# Mutating a nanobody against a resolvase HTH protein

Target, a resolvase HTH domain-containing protein from Lachnospiraceae (possibly one domain of it): MVRRNAIYKNISQAIDEMMEDSKTEGIEKGKLEVLSNLLKKGTISIQDAADCMAVSVAEFKKLVNKYPI

Starting nanobody: EVQLVESGGGLVQPGGSLRLSCAASGFDDDDFMIGWFRQAPGQEREFVAAIVWGLGLTDYSDSAEGRFTISRDNAKNTVYLQMNSLKPEDTGVYFCARSDLHRAGSEWDVWGQGTQVTVSS

The two are predicted to dock like this:
Amino acid sequence: MVRRNAIYKNISQAIDEMMEDSKTEGIEKGKLEVLSNLLKKGTISIQDAADCMAVSVAEFKKLVNKYPI
Amino acid sequence: EVQLVESGGGLVQPGGSLRLSCAASGFDDDDFMIGWFRQAPGQEREFVAAIVWGLGLTDYSDSAEGRFTISRDNAKNTVYLQMNSLKPEDTGVYFCARSDLHRAGSEWDVWGQGTQVTVSS
């Protein structure tokens, strides 16, 4: 049956996407923590922190509130 | 113009507690830090604690960590420094200060007049 490969491929693909999403979230949270530490030390501006995340200042503030450090 | 006014200093026994207040006014936005510094006679001004006003992120010196807590009250535009387990070496004039977050490497550019804290038997 031709469908056996398609079913296996879809399950494997779904697992890979879940693992990639989890890895990406971990990198973004780690980046947010580093930027927050630099910000509170006065090393960077709030615009610098937002630029590093490729978001607006308003979005950066929302991310900090979502992942309290 | 930005203005900072400290209050809450006084004389306290070792092991006692004090709560300092820094009333802040004249801000255009919430992208700034408020910090506490202290200065003992013959010493340079020493960082104690800071809070990023808009985000609530906090930083503490090694000597303050675990004994002092910085917090804010947005409704009163006031930052507090709760000082517990006070020691004679905590004696000094305590200043609050503001740093602007719109520029990297910003210095503490607005200062209060200071409030005296004395920890003695």

The target site comprises a helical stretch with Ser36, Leu39, Lys40 and Lys41, a loop from Gly42 to Ser45, and further helical residues including Ile46, Lys61 and Val64. All three binder CDRs reach it. Numbering is sequential along each chain, and mutations are always in the binder.

All structures and effects here are computed, and none is confirmed by experiment. Each trial modifies the working design, the best so far, and is compared with it.

## Trial 1: Asp31Phe and Leu101Val

Asp31 in CDR1 touches target Ile46 and forms a salt bridge with Lys61. Leu101 in CDR3 rests against target Leu39 and shares a backbone hydrogen bond with Ile46. Together the mutations are predicted to weaken binding. No reliable pose emerges, and their effects cannot be separated.

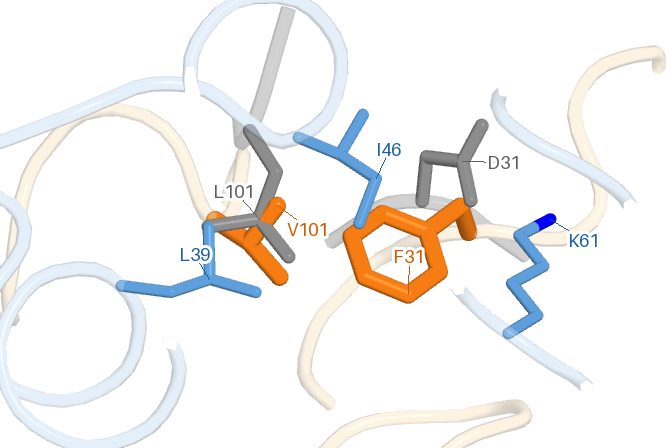
Asp31Phe and Leu101Val, with old side chains gray, new ones orange, and target Leu39, Ile46 and Lys61 blue. In every panel, a dashed line is a polar contact in that particular model; the discussion ignores those that don't recur across predictions.

## Trial 2: Val52Lys

Val52 in CDR2 lies against target Lys40. The lysine variant underperforms in silico. Its placement is uncertain, though repulsion between neighbouring positive charges is a plausible cause.

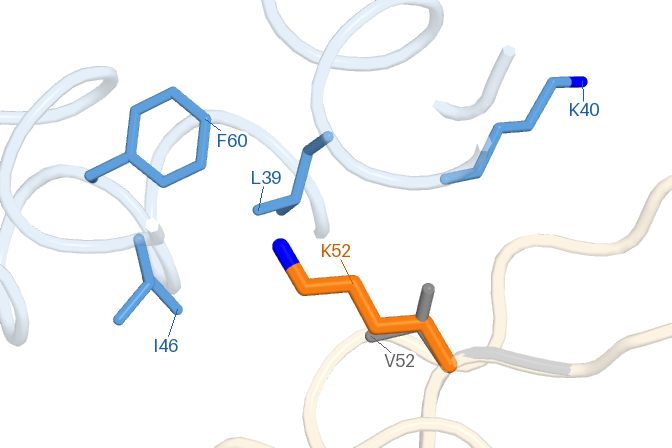
Val52Lys laid onto the earlier pose, near target Leu39, Lys40, Ile46 and Phe60.

## Trial 3: Leu55Asn

Leu55 in CDR2 contacts target Lys61 and Val64. Asparagine is expected to hurt. There is no dependable pose, but a polar amide probably suits the valine and the lysine's hydrocarbon stem less well.

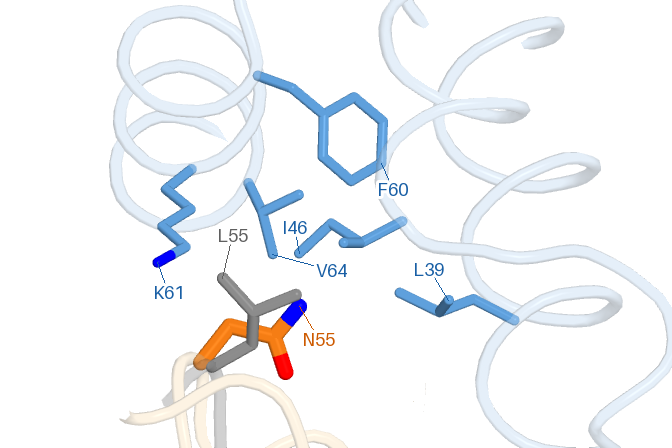
Leu55Asn overlaid on the earlier pose, with target Phe60, Lys61 and Val64.

## Trial 4: Asp31Gln and Thr58Asp

Asp31 meets target Ile46 and Lys61, while Thr58 in CDR2 makes a backbone hydrogen bond to target Lys40. The modelled interface deteriorates. The binder cannot be placed reliably; losing the charge at position 31 may contribute, but neither mutation is isolated.

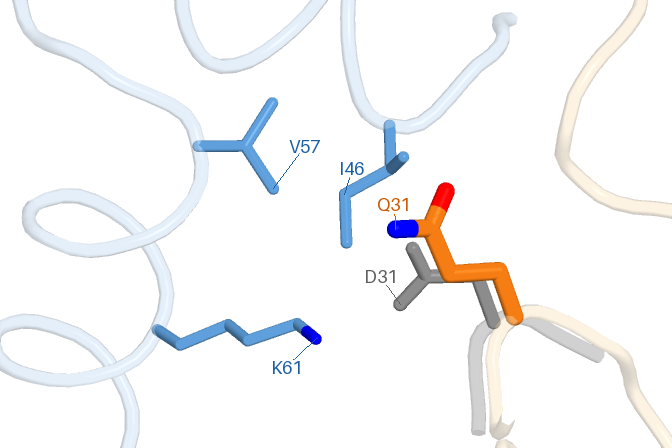
Asp31Gln beside target Ile46, Val57 and Lys61.

## Trial 5: Asp31Thr

Here only Asp31, the salt-bridge partner of target Lys61, changes. Threonine is predicted to weaken binding. The contacts are unresolved, but a neutral side chain cannot keep the charge pair, a loss shared with phenylalanine and glutamine.

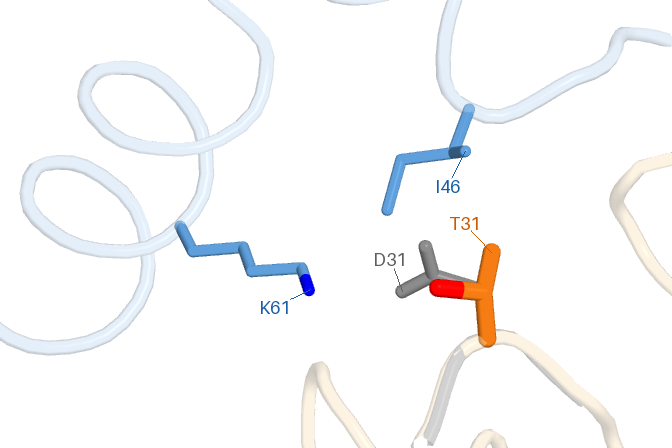
Asp31Thr laid onto the earlier pose, with target Ile46 and Lys61.

## Trial 6: Met33Arg

Met33 in CDR1 leans on target Lys40. With arginine, the modelled interface improves greatly, and the mutation enters the working design. Arg33 keeps that contact and adds hydrogen bonds to the backbone of target Lys40 and Lys41, while binder Gly105 gains a backbone bond with target Thr43. Arginine's long reach and hydrogen-bond donors probably suit carbonyls exposed where the helix ends.

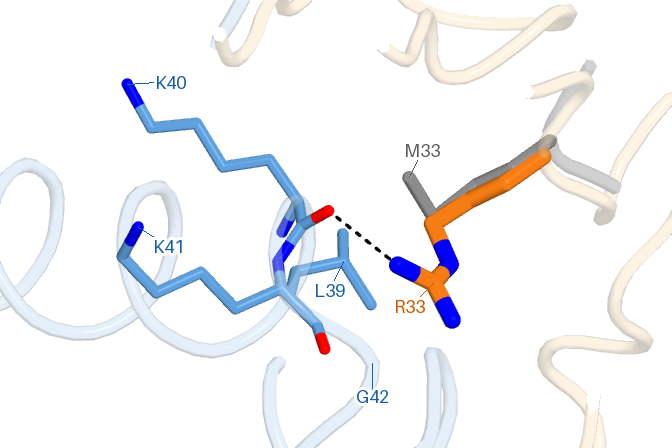
Met33Arg with target Leu39, Lys40, Lys41 and Gly42.

## Trial 7: Val52Ala and Leu101Ile

Val52 touches target Lys40; Leu101 touches target Leu39 and bonds to the Ile46 backbone. This pair underperforms badly in silico. Ala52 makes no consistent contact, and Ile101 keeps the backbone bond but packs against Ile46 instead of Leu39. Binder Asp31 loses target Ile46, and binder Arg33 and Gly105 lose their bonds to target Lys41 and Thr43, respectively. Altered nonpolar packing may unsettle the wider interface.

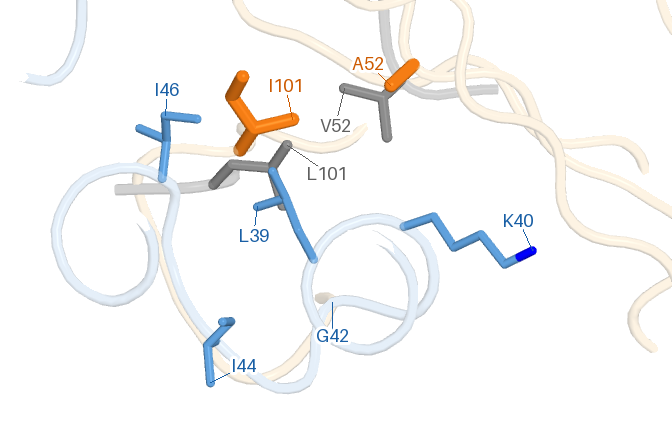
Val52Ala and Leu101Ile with target Leu39, Lys40 and Ile46.

## Trial 8: Arg33Asn

Arg33 bonds to the backbone of target Lys40 and Lys41. Asparagine is expected to hurt severely. No trustworthy pose results; the amide can donate hydrogen bonds but is probably too short to reach.

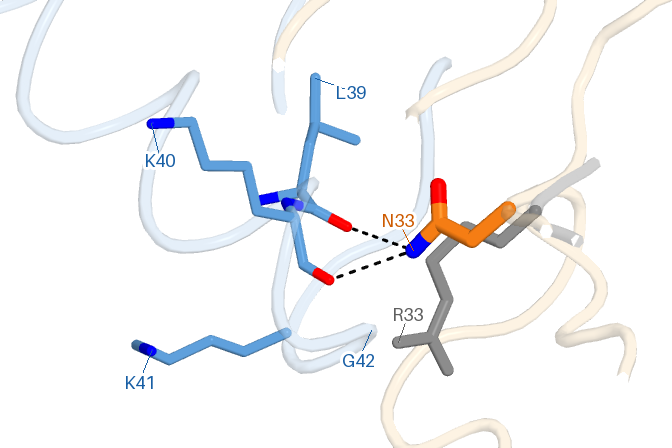
Arg33Asn alongside target Leu39 through Gly42.

## Trial 9: Leu57Asn

In the working design, Leu57 of CDR2 sits against target Ser36 and Val64. The modelled interface deteriorates sharply with asparagine. Asn57 trades that packing for a hydrogen bond to the Ser36 backbone. Binder Asp30 gains a salt bridge with target Lys61, while binder Leu101 loses target Leu39. The polar gains apparently cannot repay the lost nonpolar contact.

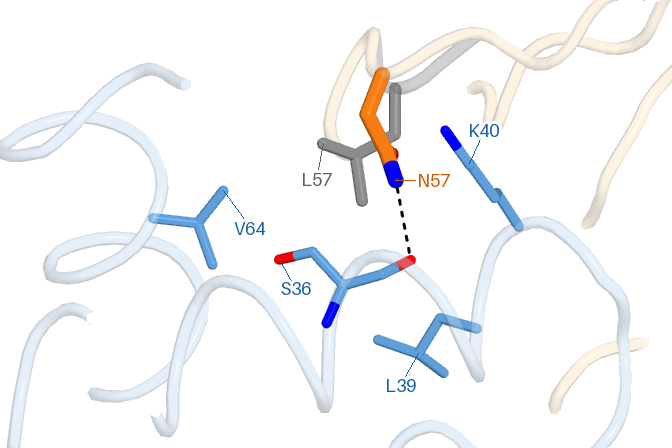
Leu57Asn among target Ser36, Leu39, Lys40 and Val64.

## Trial 10: Asp31Ser and Leu57Gly

Asp31 engages target Ile46 and Lys61, and Leu57 covers target Ser36 and Val64. Shrinking both is predicted to weaken binding greatly. The pose is uncertain; the missing charge, the missing leucine side chain, or both could be responsible.

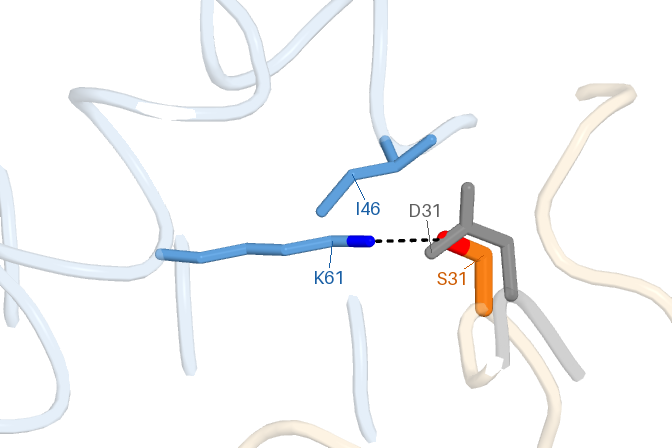
Asp31Ser with target Ile46 and Lys61.

## Trial 11: Gly54Asp and Arg103Thr

Gly54 in CDR2 has no lasting target contact, and Arg103 in CDR3 only grazes target Ser45. The variant outperforms the working design in silico, so both mutations are carried forward with Arg33. Asp54 forms a salt bridge with target Lys61, while Thr103 still just brushes Ser45. The bridge is a likely contributor, but removing a positive charge near a lysine-rich site could also help, and neither change is tested alone.

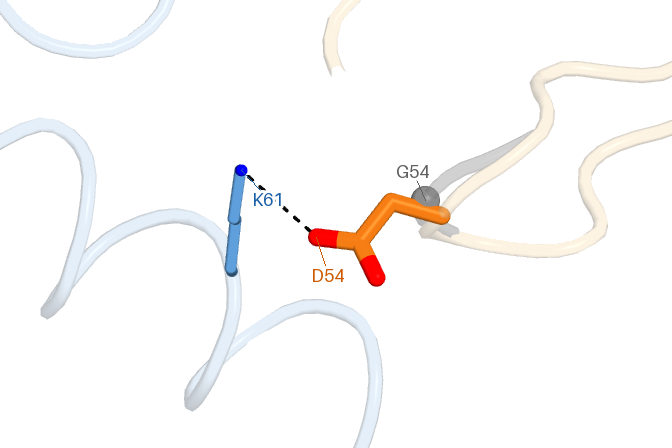
Gly54Asp beside target Lys61.

## Trial 12: Arg33Asp

Arg33 rests on target Lys40 and bonds to the backbone there and at Lys41. Reversing its charge is expected to hurt greatly. Asp33 only skims target Leu39 and Lys40. Despite the nearby lysines, this position seems to need a long hydrogen-bond donor, and aspartate is a short acceptor.

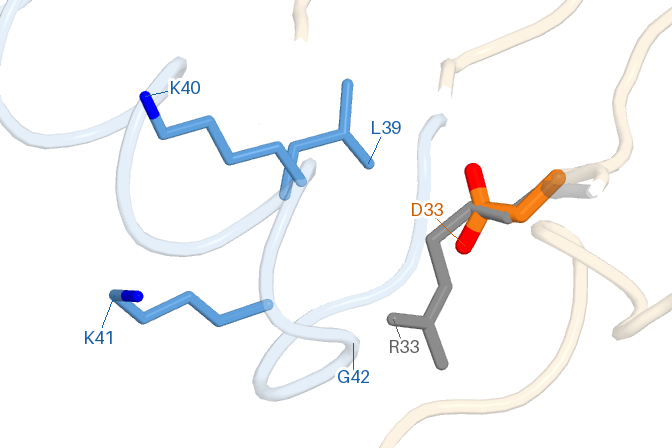
Arg33Asp with target Leu39 through Gly42.

## Trial 13: Thr58Glu

Thr58 bonds through its backbone to target Lys40. Glutamate leaves predicted binding essentially unchanged and is not adopted. The same bond persists, presumably because it does not depend on the side chain.

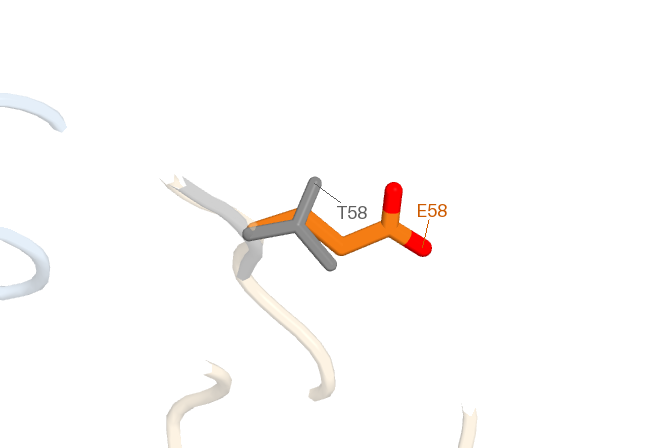
Thr58Glu, with no target residue close enough to draw.

## Trial 14: Leu101Ile and Ala104Arg

In CDR3, Leu101 meets target Leu39 and the Ile46 backbone, and Ala104 touches target Ile44. The variant underperforms in silico. Ile101 again keeps its backbone bond and shifts its packing to Ile46. Arg104 retains Ile44 and adds a salt bridge to target Asp48, and binder Ser106 bonds to the target Lys41 backbone. Binder Arg33 gains a bond to the target Leu39 backbone but loses its Lys40 packing and Lys41 bond, which may outweigh the gains.

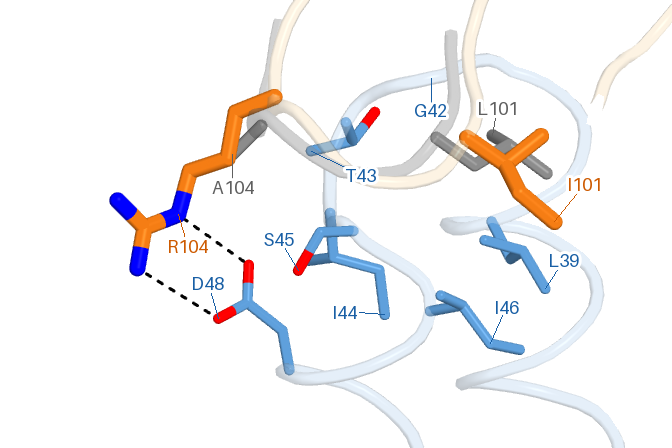
Leu101Ile and Ala104Arg with target Leu39, Ile44, Ile46 and Asp48.

## Trial 15: Leu57Phe

Leu57 now contacts target Ser36, Lys40 and Val64. Phenylalanine is predicted to weaken binding. The ring keeps Ser36 and Val64 and reaches target Ile69, but leaves Lys40. Binder Asp59 and Leu101 also lose their packing against target Lys41 and Leu39, respectively. Shape therefore seems to matter here as well as hydrophobicity.

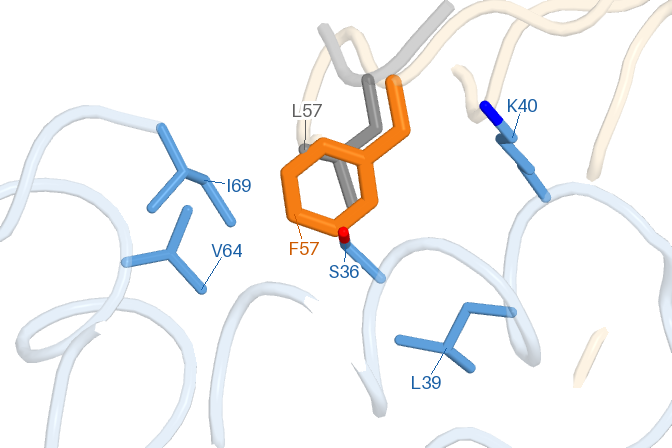
Leu57Phe among target Ser36, Lys40, Val64 and Ile69.

## Trial 16: Leu101Pro and Gly105Val

Leu101 and Gly105 in CDR3 pair backbone to backbone with target Ile46 and Gly42, respectively, and Leu101 also touches target Leu39. After both mutations, the modelled interface deteriorates severely. Those contacts vanish: Pro101 lies against target Ile44 and Ser45, and Val105 against target Thr43. Binder Asp54 gains packing with target Lys61, while binder Leu57 loses target Lys40. Proline lacks an amide hydrogen and constrains the loop, plausibly disrupting the pairing.

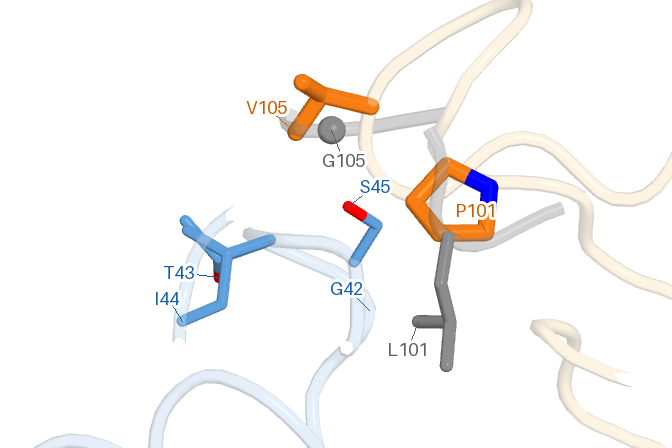
Leu101Pro and Gly105Val, with the old binder laid onto the new pose, beside target Gly42 through Ser45.

## Trial 17: His102Tyr and Ala104Arg

His102 in CDR3 lightly brushes target Ser45 and Ile46, and Ala104 rests on target Ile44. The combination is expected to hurt. Tyr102 packs against target Ile46 and Gln47, and Arg104 again bridges to target Asp48. Binder Arg33, however, exchanges its contacts with target Lys40 and Lys41 for a bond to the Leu39 backbone. Both Arg104 variants disturb Arg33, suggesting that the arginines interfere, although Arg104 is never tested alone.

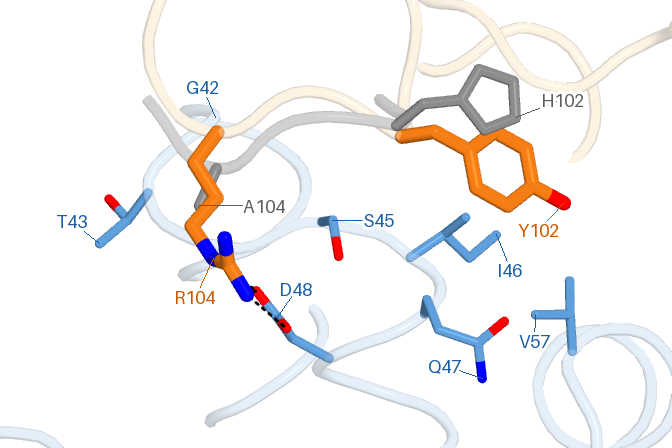
His102Tyr and Ala104Arg with target Ser45, Ile46, Gln47 and Asp48.

## Trial 18: Leu101Ile and Gly105Val

Leu101 contacts target Leu39 and the Ile46 backbone, while Gly105 bonds to target Gly42. The pair underperforms in silico. Yet those contacts survive, Ile101 adds packing against Ile46, and binder Val105 and Ser106 gain backbone bonds with target Thr43 and Gly42, respectively. The contacts do not explain this result.

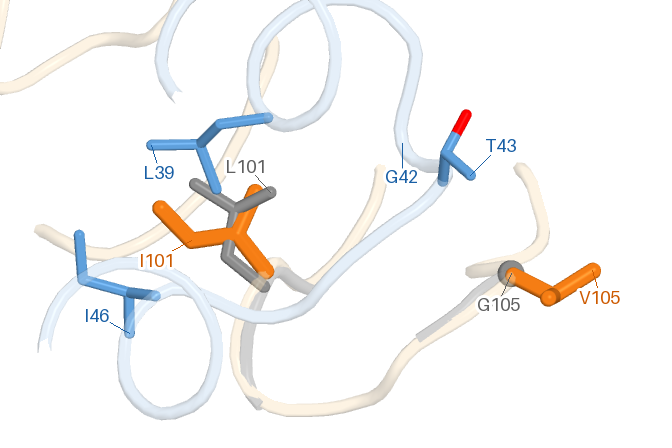
Leu101Ile and Gly105Val near target Leu39, Gly42, Thr43 and Ile46.

## Trial 19: Val52Tyr and Leu55Thr

Val52 sits against target Lys40, and Leu55 against target Lys61 and Val64. These mutations are predicted to weaken binding substantially. Without a credible pose, crowding by tyrosine and reduced nonpolar cover from threonine remain only possibilities.

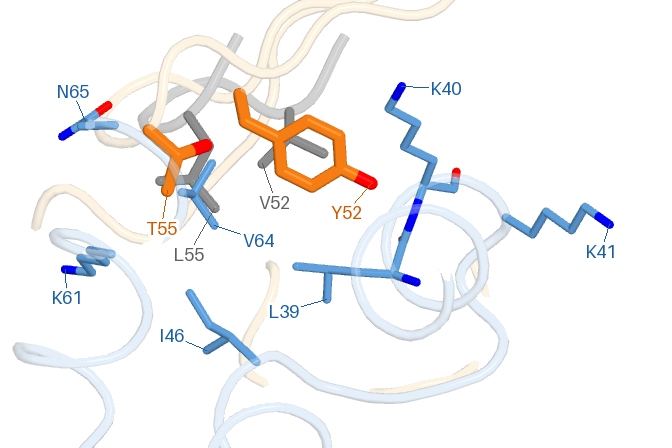
Val52Tyr and Leu55Thr with target Lys40, Lys61 and Val64.

## The final design and what the target wants

The best design carries Met33Arg, Gly54Asp and Arg103Thr. It far outperforms the start in silico, and its interface is predicted with confidence.

Final sequence: EVQLVESGGGLVQPGGSLRLSCAASGFDDDDFRIGWFRQAPGQEREFVAAIVWDLGLTDYSDSAEGRFTISRDNAKNTVYLQMNSLKPEDTGVYFCARSDLHTAGSEWDVWGQGTQVTVSS

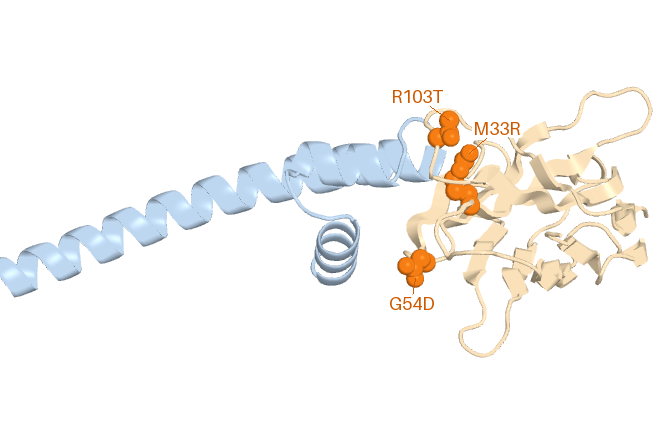
The whole final complex, with the target pale blue, the binder pale orange, and side chains that differ from the start as orange spheres.

The predictions most clearly favor arginine at binder position 33, donating hydrogen bonds to the backbone of target Lys40 and Lys41; methionine, asparagine and aspartate all fall far short. Acidic residues suit the lysine side chains: binder Asp31 and Asp54 pair with target Lys61, and the untested binder Asp59 with target Lys41.

In CDR2, the predictions favor medium aliphatic side chains, with Val52, Leu55 and Leu57 covering target Ser36, Lys40, Lys61 and Val64. Binder position 58 acts through its backbone and tolerates glutamate. In CDR3, they favor Leu101 against target Leu39, a small Ala104 against target Ile44, and backbone pairing of Leu101 and Gly105 with target Ile46 and Gly42.

Changes to avoid include removing the charge at binder position 31 and putting polar or aromatic residues in the CDR2 aliphatic patch. On evidence from paired mutations only, the same goes for shrinking that patch, proline or β-branched residues at 101, and larger residues at 104 or 105. Added contacts alone do not ensure better predicted binding, especially when they displace Arg33 or the nonpolar packing.